The target is an SCP domain-containing protein from Bacillota.

Target sequence: MTMLISLSSISAFAAAGTAPTVNSSYEERVVQLVNIERQKNGLPSLHLDRAISDVAGTKSRDMAVNNYFAHYSPTYGMASDMLLKFGITWSTWGENIASGQDTPEIVVSEWMHSPTHKANILSPNFTFIGVGYYVDSSGTPYWTQMFTSDEK

Starting minibinder sequence: MSEEFKEKVEIMKEVLYQNGNISAVKAYLEKNPSKEAEEVVRVAVEELPSESARKAFEKALKELQ

Here is the predicted structure of the unmutated complex.
Amino acid sequence: MTMLISLSSISAFAAAGTAPTVNSSYEERVVQLVNIERQKNGLPSLHLDRAISDVAGTKSRDMAVNNYFAHYSPTYGMASDMLLKFGITWSTWGENIASGQDTPEIVVSEWMHSPTHKANILSPNFTFIGVGYYVDSSGTPYWTQMFTSDEK
Amino acid sequence: MSEEFKEKVEIMKEVLYQNGNISAVKAYLEKNPSKEAEEVVRVAVEELPSESARKAFEKALKELQ
Repeated sequence: MTMLISLSSISAFAAAGTAPTVNSSYEERVVQLVNIERQKNGLPSLHLDRAISDVAGTKSRDMAVNNYFAHYSPTYGMASDMLLKFGITWSTWGENIASGQDTPEIVVSEWMHSPTHKANILSPNFTFIGVGYYVDSSGTPYWTQMFTSDEK
Repeated sequence: MSEEFKEKVEIMKEVLYQNGNISAVKAYLEKNPSKEAEEVVRVAVEELPSESARKAFEKALKELQ
């Protein structure tokens, strides 16, 4: 049995490496890990929403490109504003951000060991989640989770 | 305004930046039942740089009454 097929996947990464890219498998893995933590705590799973993930991805890119790490964007405002600007309404909202963690497992573990970030992940007030992953030209990863209430 | 009060306002603002859920504010006011704690929350909400967040928190605070 040979393992040569995985090298084709590496070539695909190289072809996309001239600009920082979204890694949708990492974004989906974060959601999966969040829902594992929620299940351990007796909470319903959050529903991945692609539109919210697009906003979260824009936030991660915004932080990377504009050299800041904060909930407030000089371009987009707070997450509450940014969601509305992109056509997403909410009754309430939440945001977790991170920079430097290389894998979904590391970033979710670190958020779960931070009381304020953990409180967002385990909030009963949210129904939807989106995740944005972006790696800047220096190789620094940025992560954003955005959460909204069950208002549709 | 005291330096200690200003520090409490900045800490509260960091909490408010993370989500629109009133529960952290409610817990703070329950643990610190004072006019100063109420003023910390009011000033932190007033100083938010976001109209949507400020309106949401003002509505939620009225509903706590």

All structures and binding outcomes here are computed predictions, not laboratory measurements.

## Design 1

Problem: Binder A53, in helix 4, rests against target M78. Is A53Y predicted to harm or help the complex?

Solution: Harm it, greatly. The tyrosine contacts target M78 and W93, but binder S50 and S52 lose their hydrogen bonds to target S80, and S52 leaves target W90. The bulky ring probably displaces its neighbours.

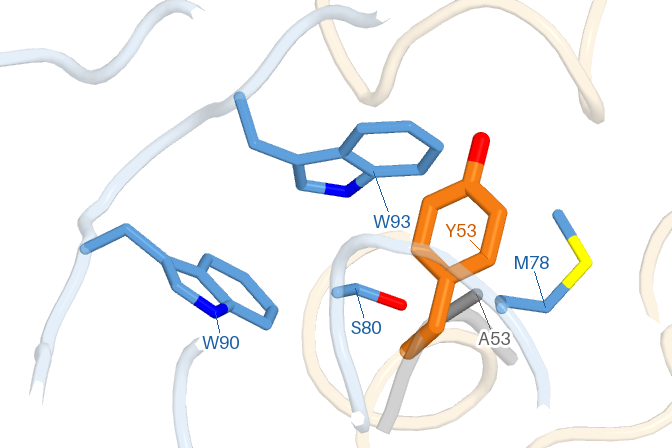
A53Y with target M78, S80, W90 and W93 (old side chain gray, new orange, target blue). These views use one predicted model apiece and draw its polar contacts as dashes; only those that persist from model to model count as bonds in the text.

## Design 2

Problem: Binder S23, in helix 2, has no lasting target contact. Assess whether S23D damages predicted binding.

Solution: It doesn't; predicted binding improves, and S23D enters the running best. The aspartate hydrogen-bonds to target N125, plausibly because a carboxylate is a good acceptor for an amide.

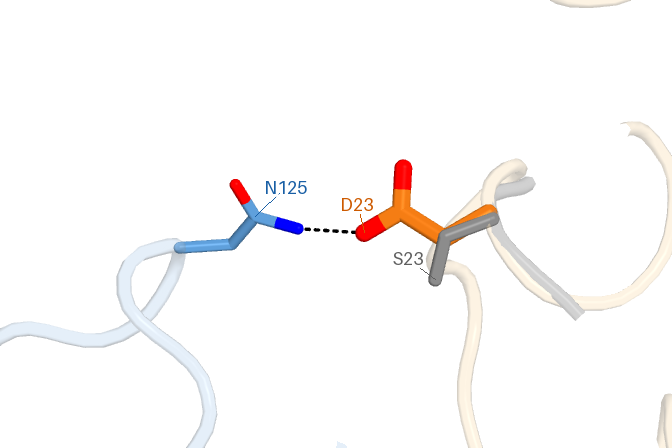
S23D beside target N125.

## Design 3

Problem: In helix 1, binder Y17 contacts target H71 and M78, while Q18 touches H71 and hydrogen-bonds to target E95, T116 and N120. Binder loop residue P49 meets target Y72 and M78. Is looser binding expected after Y17F, Q18N and P49G?

Solution: Yes, much looser. No reliable binding arrangement emerges, so contacts cannot assign blame.

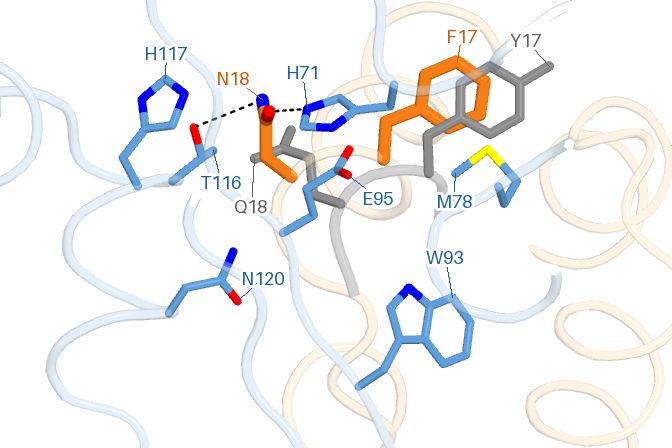
Q18N and Y17F with target H71, M78, E95 and T116.

## Design 4

Problem: Binder loop residue N21 hydrogen-bonds to target T92, S123 and N125 and lies against N125 and F126. Could you say whether N21D favours predicted binding?

Solution: No, it is unfavourable. Aspartate keeps target N125 and the backbone bond to T92, but loses F126 and the side-chain bonds to T92 and S123. Removing the amide's hydrogen-bond donor may be costly in this setting.

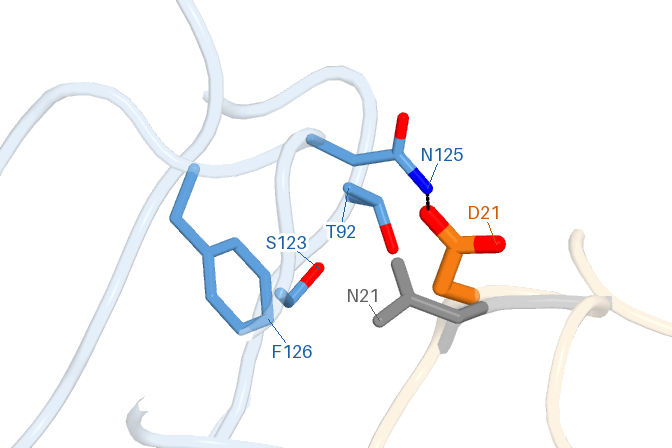
N21D with target T92, S123, N125 and F126.

## Design 5

Problem: Binder N21 bonds to target T92, S123 and N125. True or false: N21F would boost predicted affinity.

Solution: False; predicted affinity drops sharply. The ring touches target T92, S123 and F126 without hydrogen bonding, and binder D23 loses target N125. Nonpolar contact seems a poor replacement for this polar network.

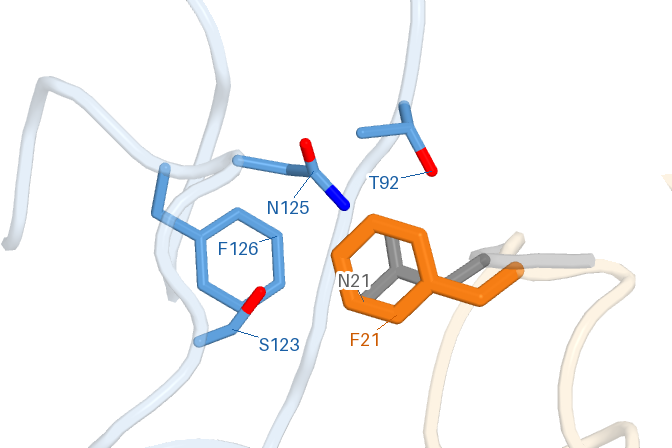
N21F with target T92, S123, N125 and F126.

## Design 6

Problem: Binder loop residue N19 hydrogen-bonds to target N120, G20 makes backbone bonds to target T92 and W93, and A56 in helix 4 touches target W90. Are N19L, G20N and A56L together harmful or helpful?

Solution: Very harmful in the prediction, which cannot place the binder reliably. The loop may need glycine's flexibility, but no substitution is isolated.

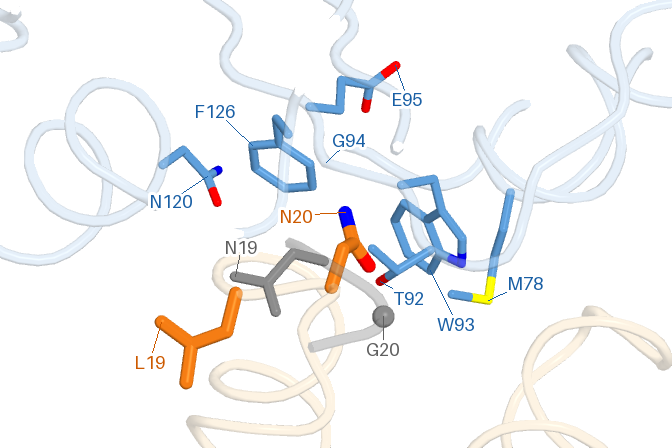
N19L and G20N, overlaid on the earlier pose, with target T92, W93 and N120.

## Design 7

Problem: Binder N19 bonds to target N120, N21 to target T92, S123 and N125, and P49 touches target Y72 and M78. Assess whether N19F, N21Y and P49L damage binding.

Solution: They do; predicted binding suffers badly. The binder's placement is uncertain, though aromatic rings might crowd the polar loop.

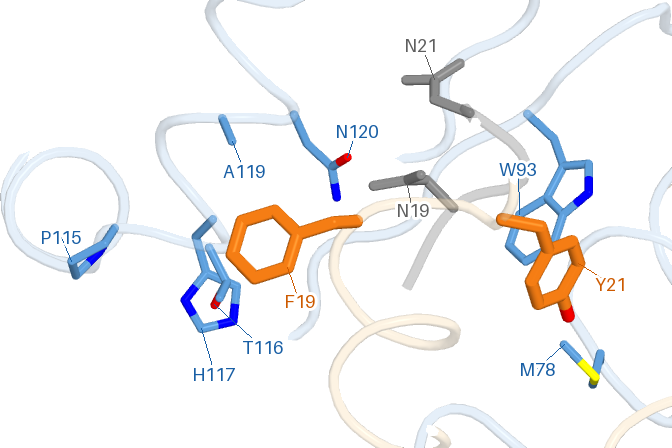
N21Y and N19F, overlaid on the earlier pose, with target W93, T116 and N120.

## Design 8

Problem: Binder S52, in helix 4, hydrogen-bonds to target S80 and D81 and touches W90. Will the target be bound less tightly after S52A?

Solution: No, about equally tightly by prediction, and the running best stands. Alanine keeps only target W90, suggesting that the hydroxyl's bonds add little.

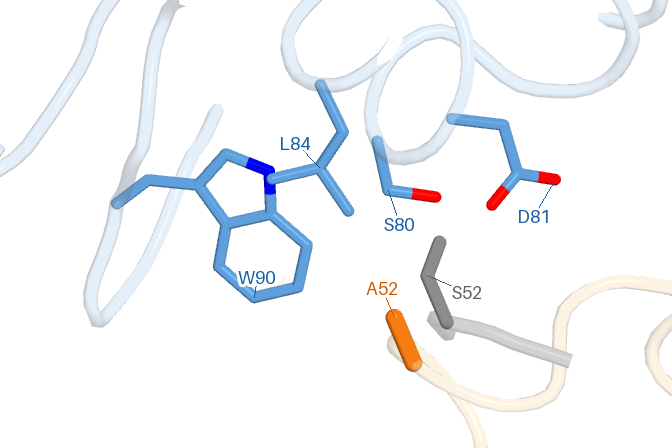
S52A with target S80, D81, L84 and W90.

## Design 9

Problem: Binder L16, in helix 1, grazes target M78 and W93, while N21 and D23 share target N125 as a hydrogen-bond partner. Would you call L16M, N21R and D23E favourable?

Solution: No, they are predicted to be strongly unfavourable. Binder M16 and E23 keep their predecessors' contacts. R21 loses its side-chain bonds to target T92, S123 and N125 and bonds to target N120, which binder N19 releases. Arginine may be too long here, though it is not tested alone.

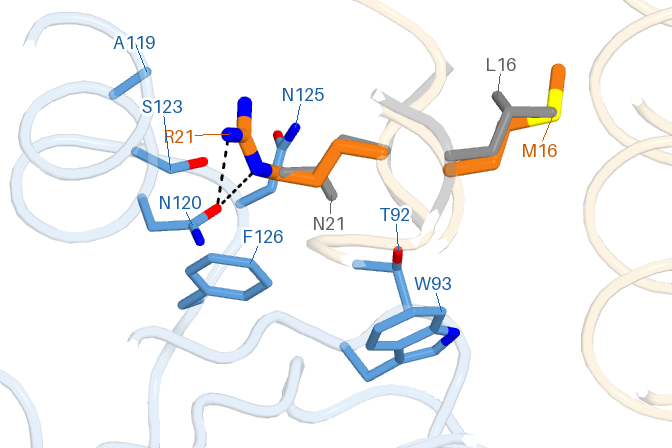
N21R and L16M with target T92, W93, N120 and S123.

## Design 10

Problem: Binder Q18 bonds to target E95, T116 and N120, G20 to target T92 and W93, and N21 to target T92, S123 and N125. True or false: Q18H, G20N and N21F would boost affinity.

Solution: False; computed affinity falls steeply, with no dependable arrangement. N21F, damaging alone, could be enough to explain this.

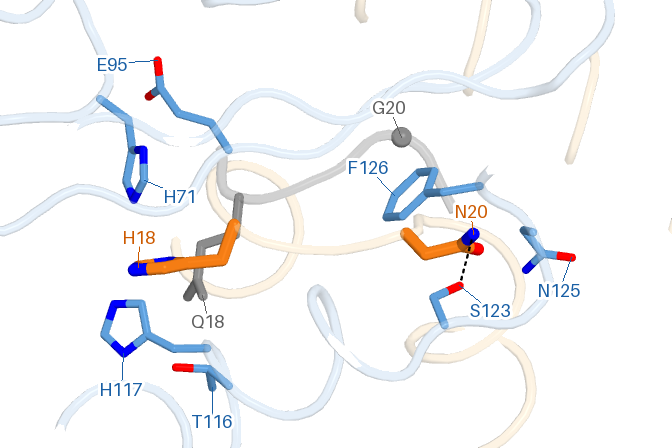
Q18H and G20N with target H71, E95, T116 and N125.

## Design 11

Problem: Binder Y17 touches target H71 and M78, while the Q18 and N19 side chains bond to target T116 and N120, respectively. Are Y17E, Q18N and N19G predicted to harm or help?

Solution: Harm. Binder E17 keeps tyrosine's partners, N18 bonds to target H71 instead of T116, and G19 only brushes target W93 and G94. Binder G20 and N21 lose their bonds to target T92, suggesting that the loop shifts.

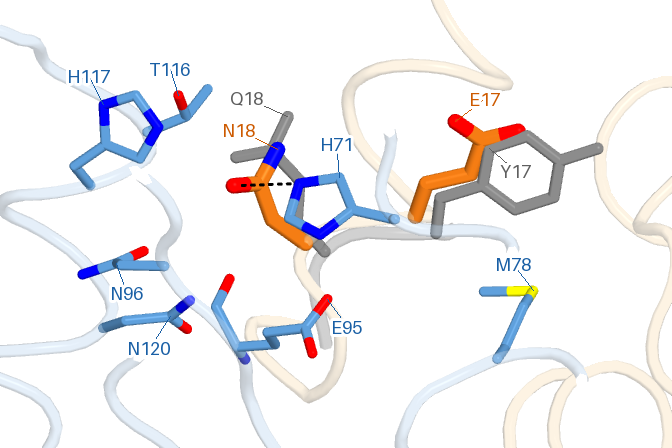
Q18N and Y17E with target H71, M78, E95 and T116.

## Design 12

Problem: Binder Q18 reaches target T116, N21 bonds to target T92, S123 and N125, and P49 meets target Y72 and M78. Assess whether Q18D, N21T and P49H damage binding.

Solution: They do; modelled binding suffers severely. The complex is too uncertain for contacts to explain why.

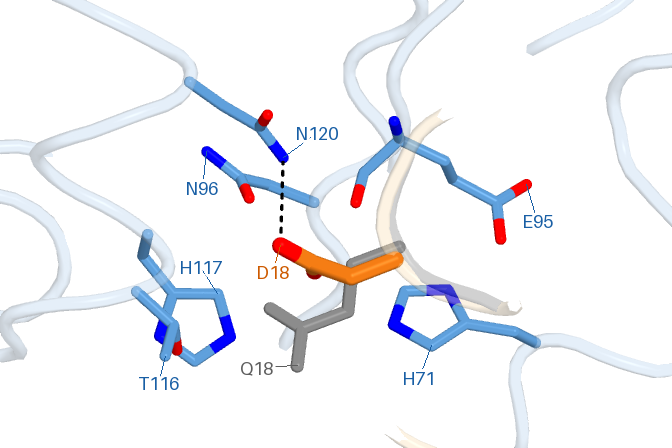
Q18D with target H71, E95, T116 and N120.

## Design 13

Problem: The binder's Q18 and N19 side chains bond to target T116 and N120, respectively; A37, in helix 3, has no regular partner. Is looser binding expected after Q18E, N19S and A37G?

Solution: No, predicted binding is similar, and the running best stays. Binder E18 keeps glutamine's contacts, packs against target T116 and adds a bond to H117, while S19 holds target N120. Binder D23 and S50 lose their bonds to target N125 and S80, so gains and losses may cancel.

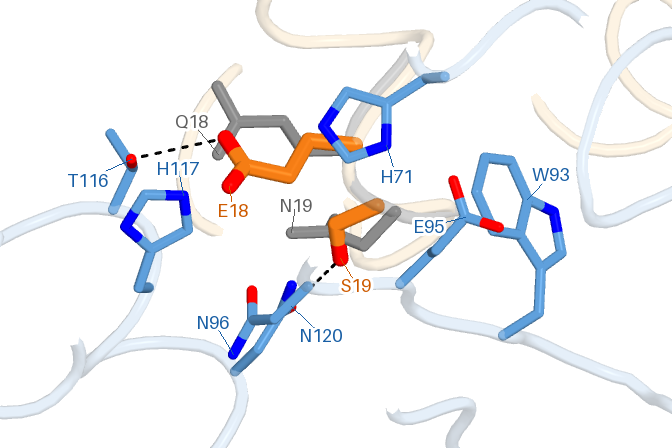
Q18E and N19S with target T116, H117 and N120.

## Design 14

Problem: Binder loop residue S50 touches target M78 and hydrogen-bonds to S80 and D81. Could you say whether S50M favours binding?

Solution: No, the prediction is highly unfavourable, and the binder finds no reliable position. Methionine is bulkier and lacks a hydroxyl, probably a poor match for target D81.

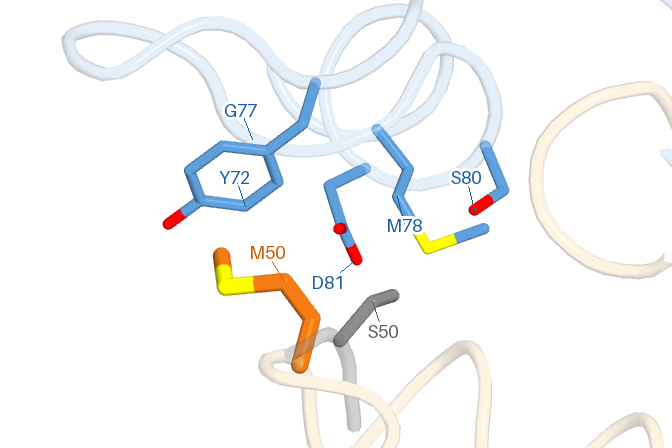
S50M with target M78, S80 and D81.

## Design 15

Problem: Binder L16 and loop residue L48 skim target M78, L16 also grazes target W93, and A53 rests on M78. True or false: L16R, L48Y and A53Q would boost affinity.

Solution: False; predicted affinity plunges, leaving no trustworthy arrangement. Crowding around target M78 is plausible, as with A53Y, but individual effects are unresolved.

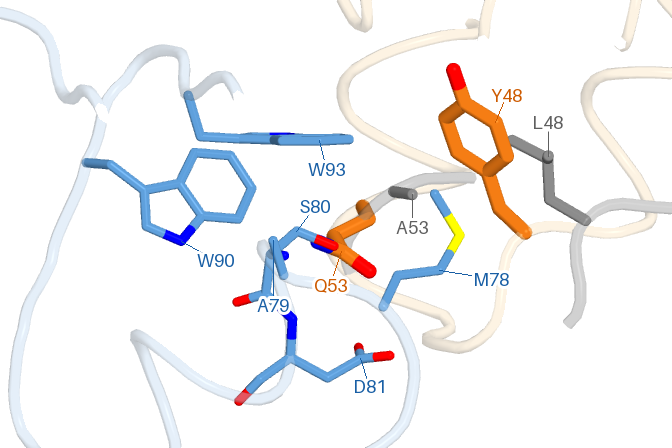
A53Q and L48Y, overlaid on the earlier pose, with target M78, W90 and W93.

## Design 16

Problem: Binder S50 sits against target M78, bonding to S80 and D81. Is S50Q predicted to be harmful or helpful?

Solution: Very harmful, with no credible placement. Polar glutamine fares as poorly as methionine, suggesting that small size matters here.

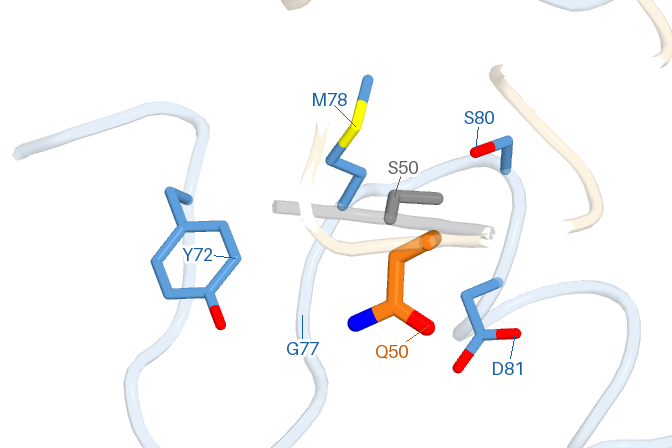
S50Q with target M78, S80 and D81.

## Design 17

Problem: Binder N19 bonds to target N120, N21 to target T92, S123 and N125, and S52 to target S80 and D81. Assess whether N19S, N21D and S52A damage binding.

Solution: They don't; predicted binding improves, and all three join the running best. Binder S19 holds target N120, A52 touches target W90, and D21 bonds to target S123 and N125 while keeping the backbone bond to T92. Binder Q18 gains a bond to target N96 and packing against T116, although S50 loses target S80.

Alone, N21D hurts and S52A is neutral, so context matters. Perhaps the smaller S19 lets the loop settle so that aspartate reaches target S123, but no design isolates this.

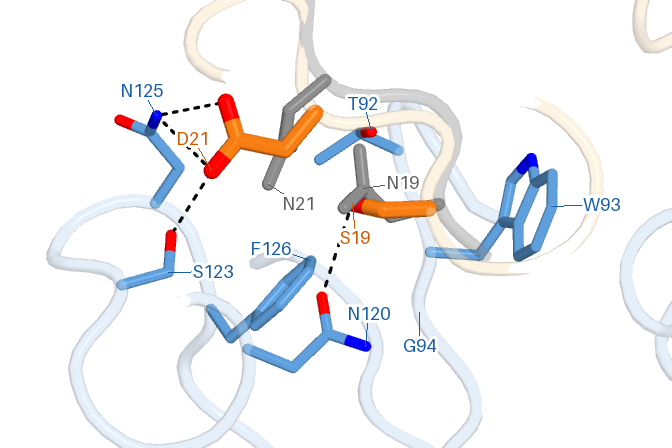
N21D and N19S with target T92, N120, S123 and N125.

## Design 18

Problem: Binder V43, in helix 3, makes no persistent target contact. Will the target be bound less tightly after V43E?

Solution: No, modelled binding is about as tight, and the substitution is not kept. Glutamate also finds no partner, probably lying too far away.

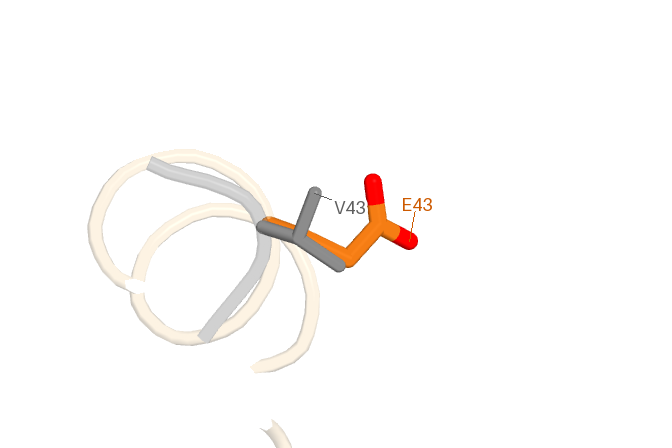
V43E, with no target residue close enough to draw.

## Design 19

Problem: Binder A37, in helix 3, lies clear of the target. Would you call A37G favourable for predicted binding?

Solution: It is roughly neutral, and the running best is unchanged. Glycine makes no lasting contact either, which likely explains the indifference.

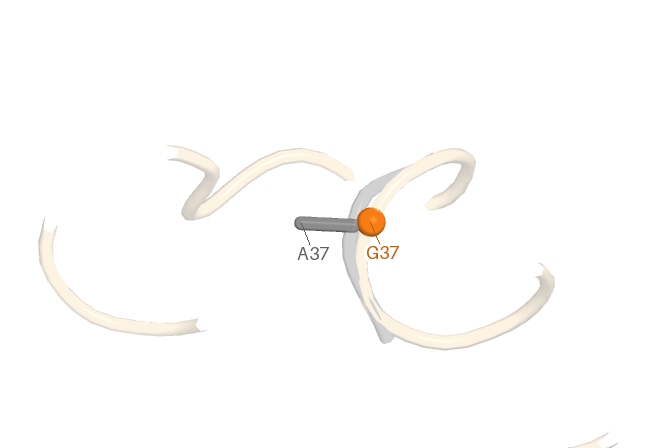
A37G, with no target residue close enough to draw.

## What the predictions favour

Design 17 is the overall best, carrying N19S, N21D, S23D and S52A. It is predicted to bind far better than the start, through a confidently modelled interface.

Final sequence: MSEEFKEKVEIMKEVLYQSGDIDAVKAYLEKNPSKEAEEVVRVAVEELPSEAARKAFEKALKELQ

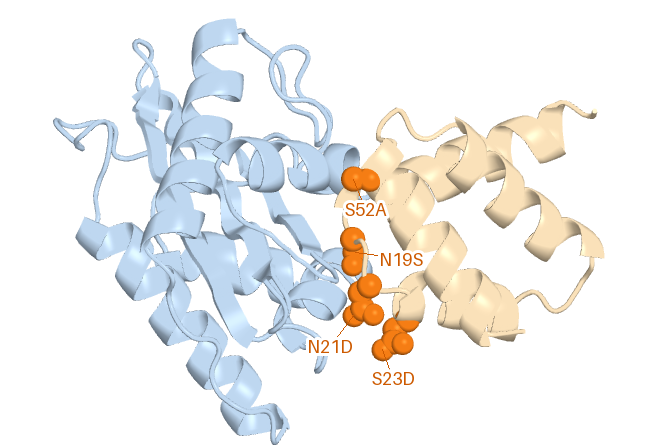
The final complex, with target pale blue, binder pale orange and substituted side chains as orange spheres.

Binder positions 17–21 carry a largely polar patch. The predictions favour Y17 against target H71 and M78, a glutamine-length side chain at 18 reaching target T116, a small polar residue at 19 for target N120, and G20 pairing with the backbone of target W93. Position 21 suits a short hydrogen-bonding residue, with aspartate favoured only alongside S19 and A52. Nearby, binder D23 adds a bond to target N125.

The other patch favours compact residues: binder P49 against target Y72 and M78, S50 bonding to target D81, A53 against M78, and A52 and A56 against target W90. The predictions disfavour bulky side chains at binder positions 21, 50 and 53. Shortening Q18 or replacing G20 or P49 also looks risky, though that evidence comes only from combined substitutions.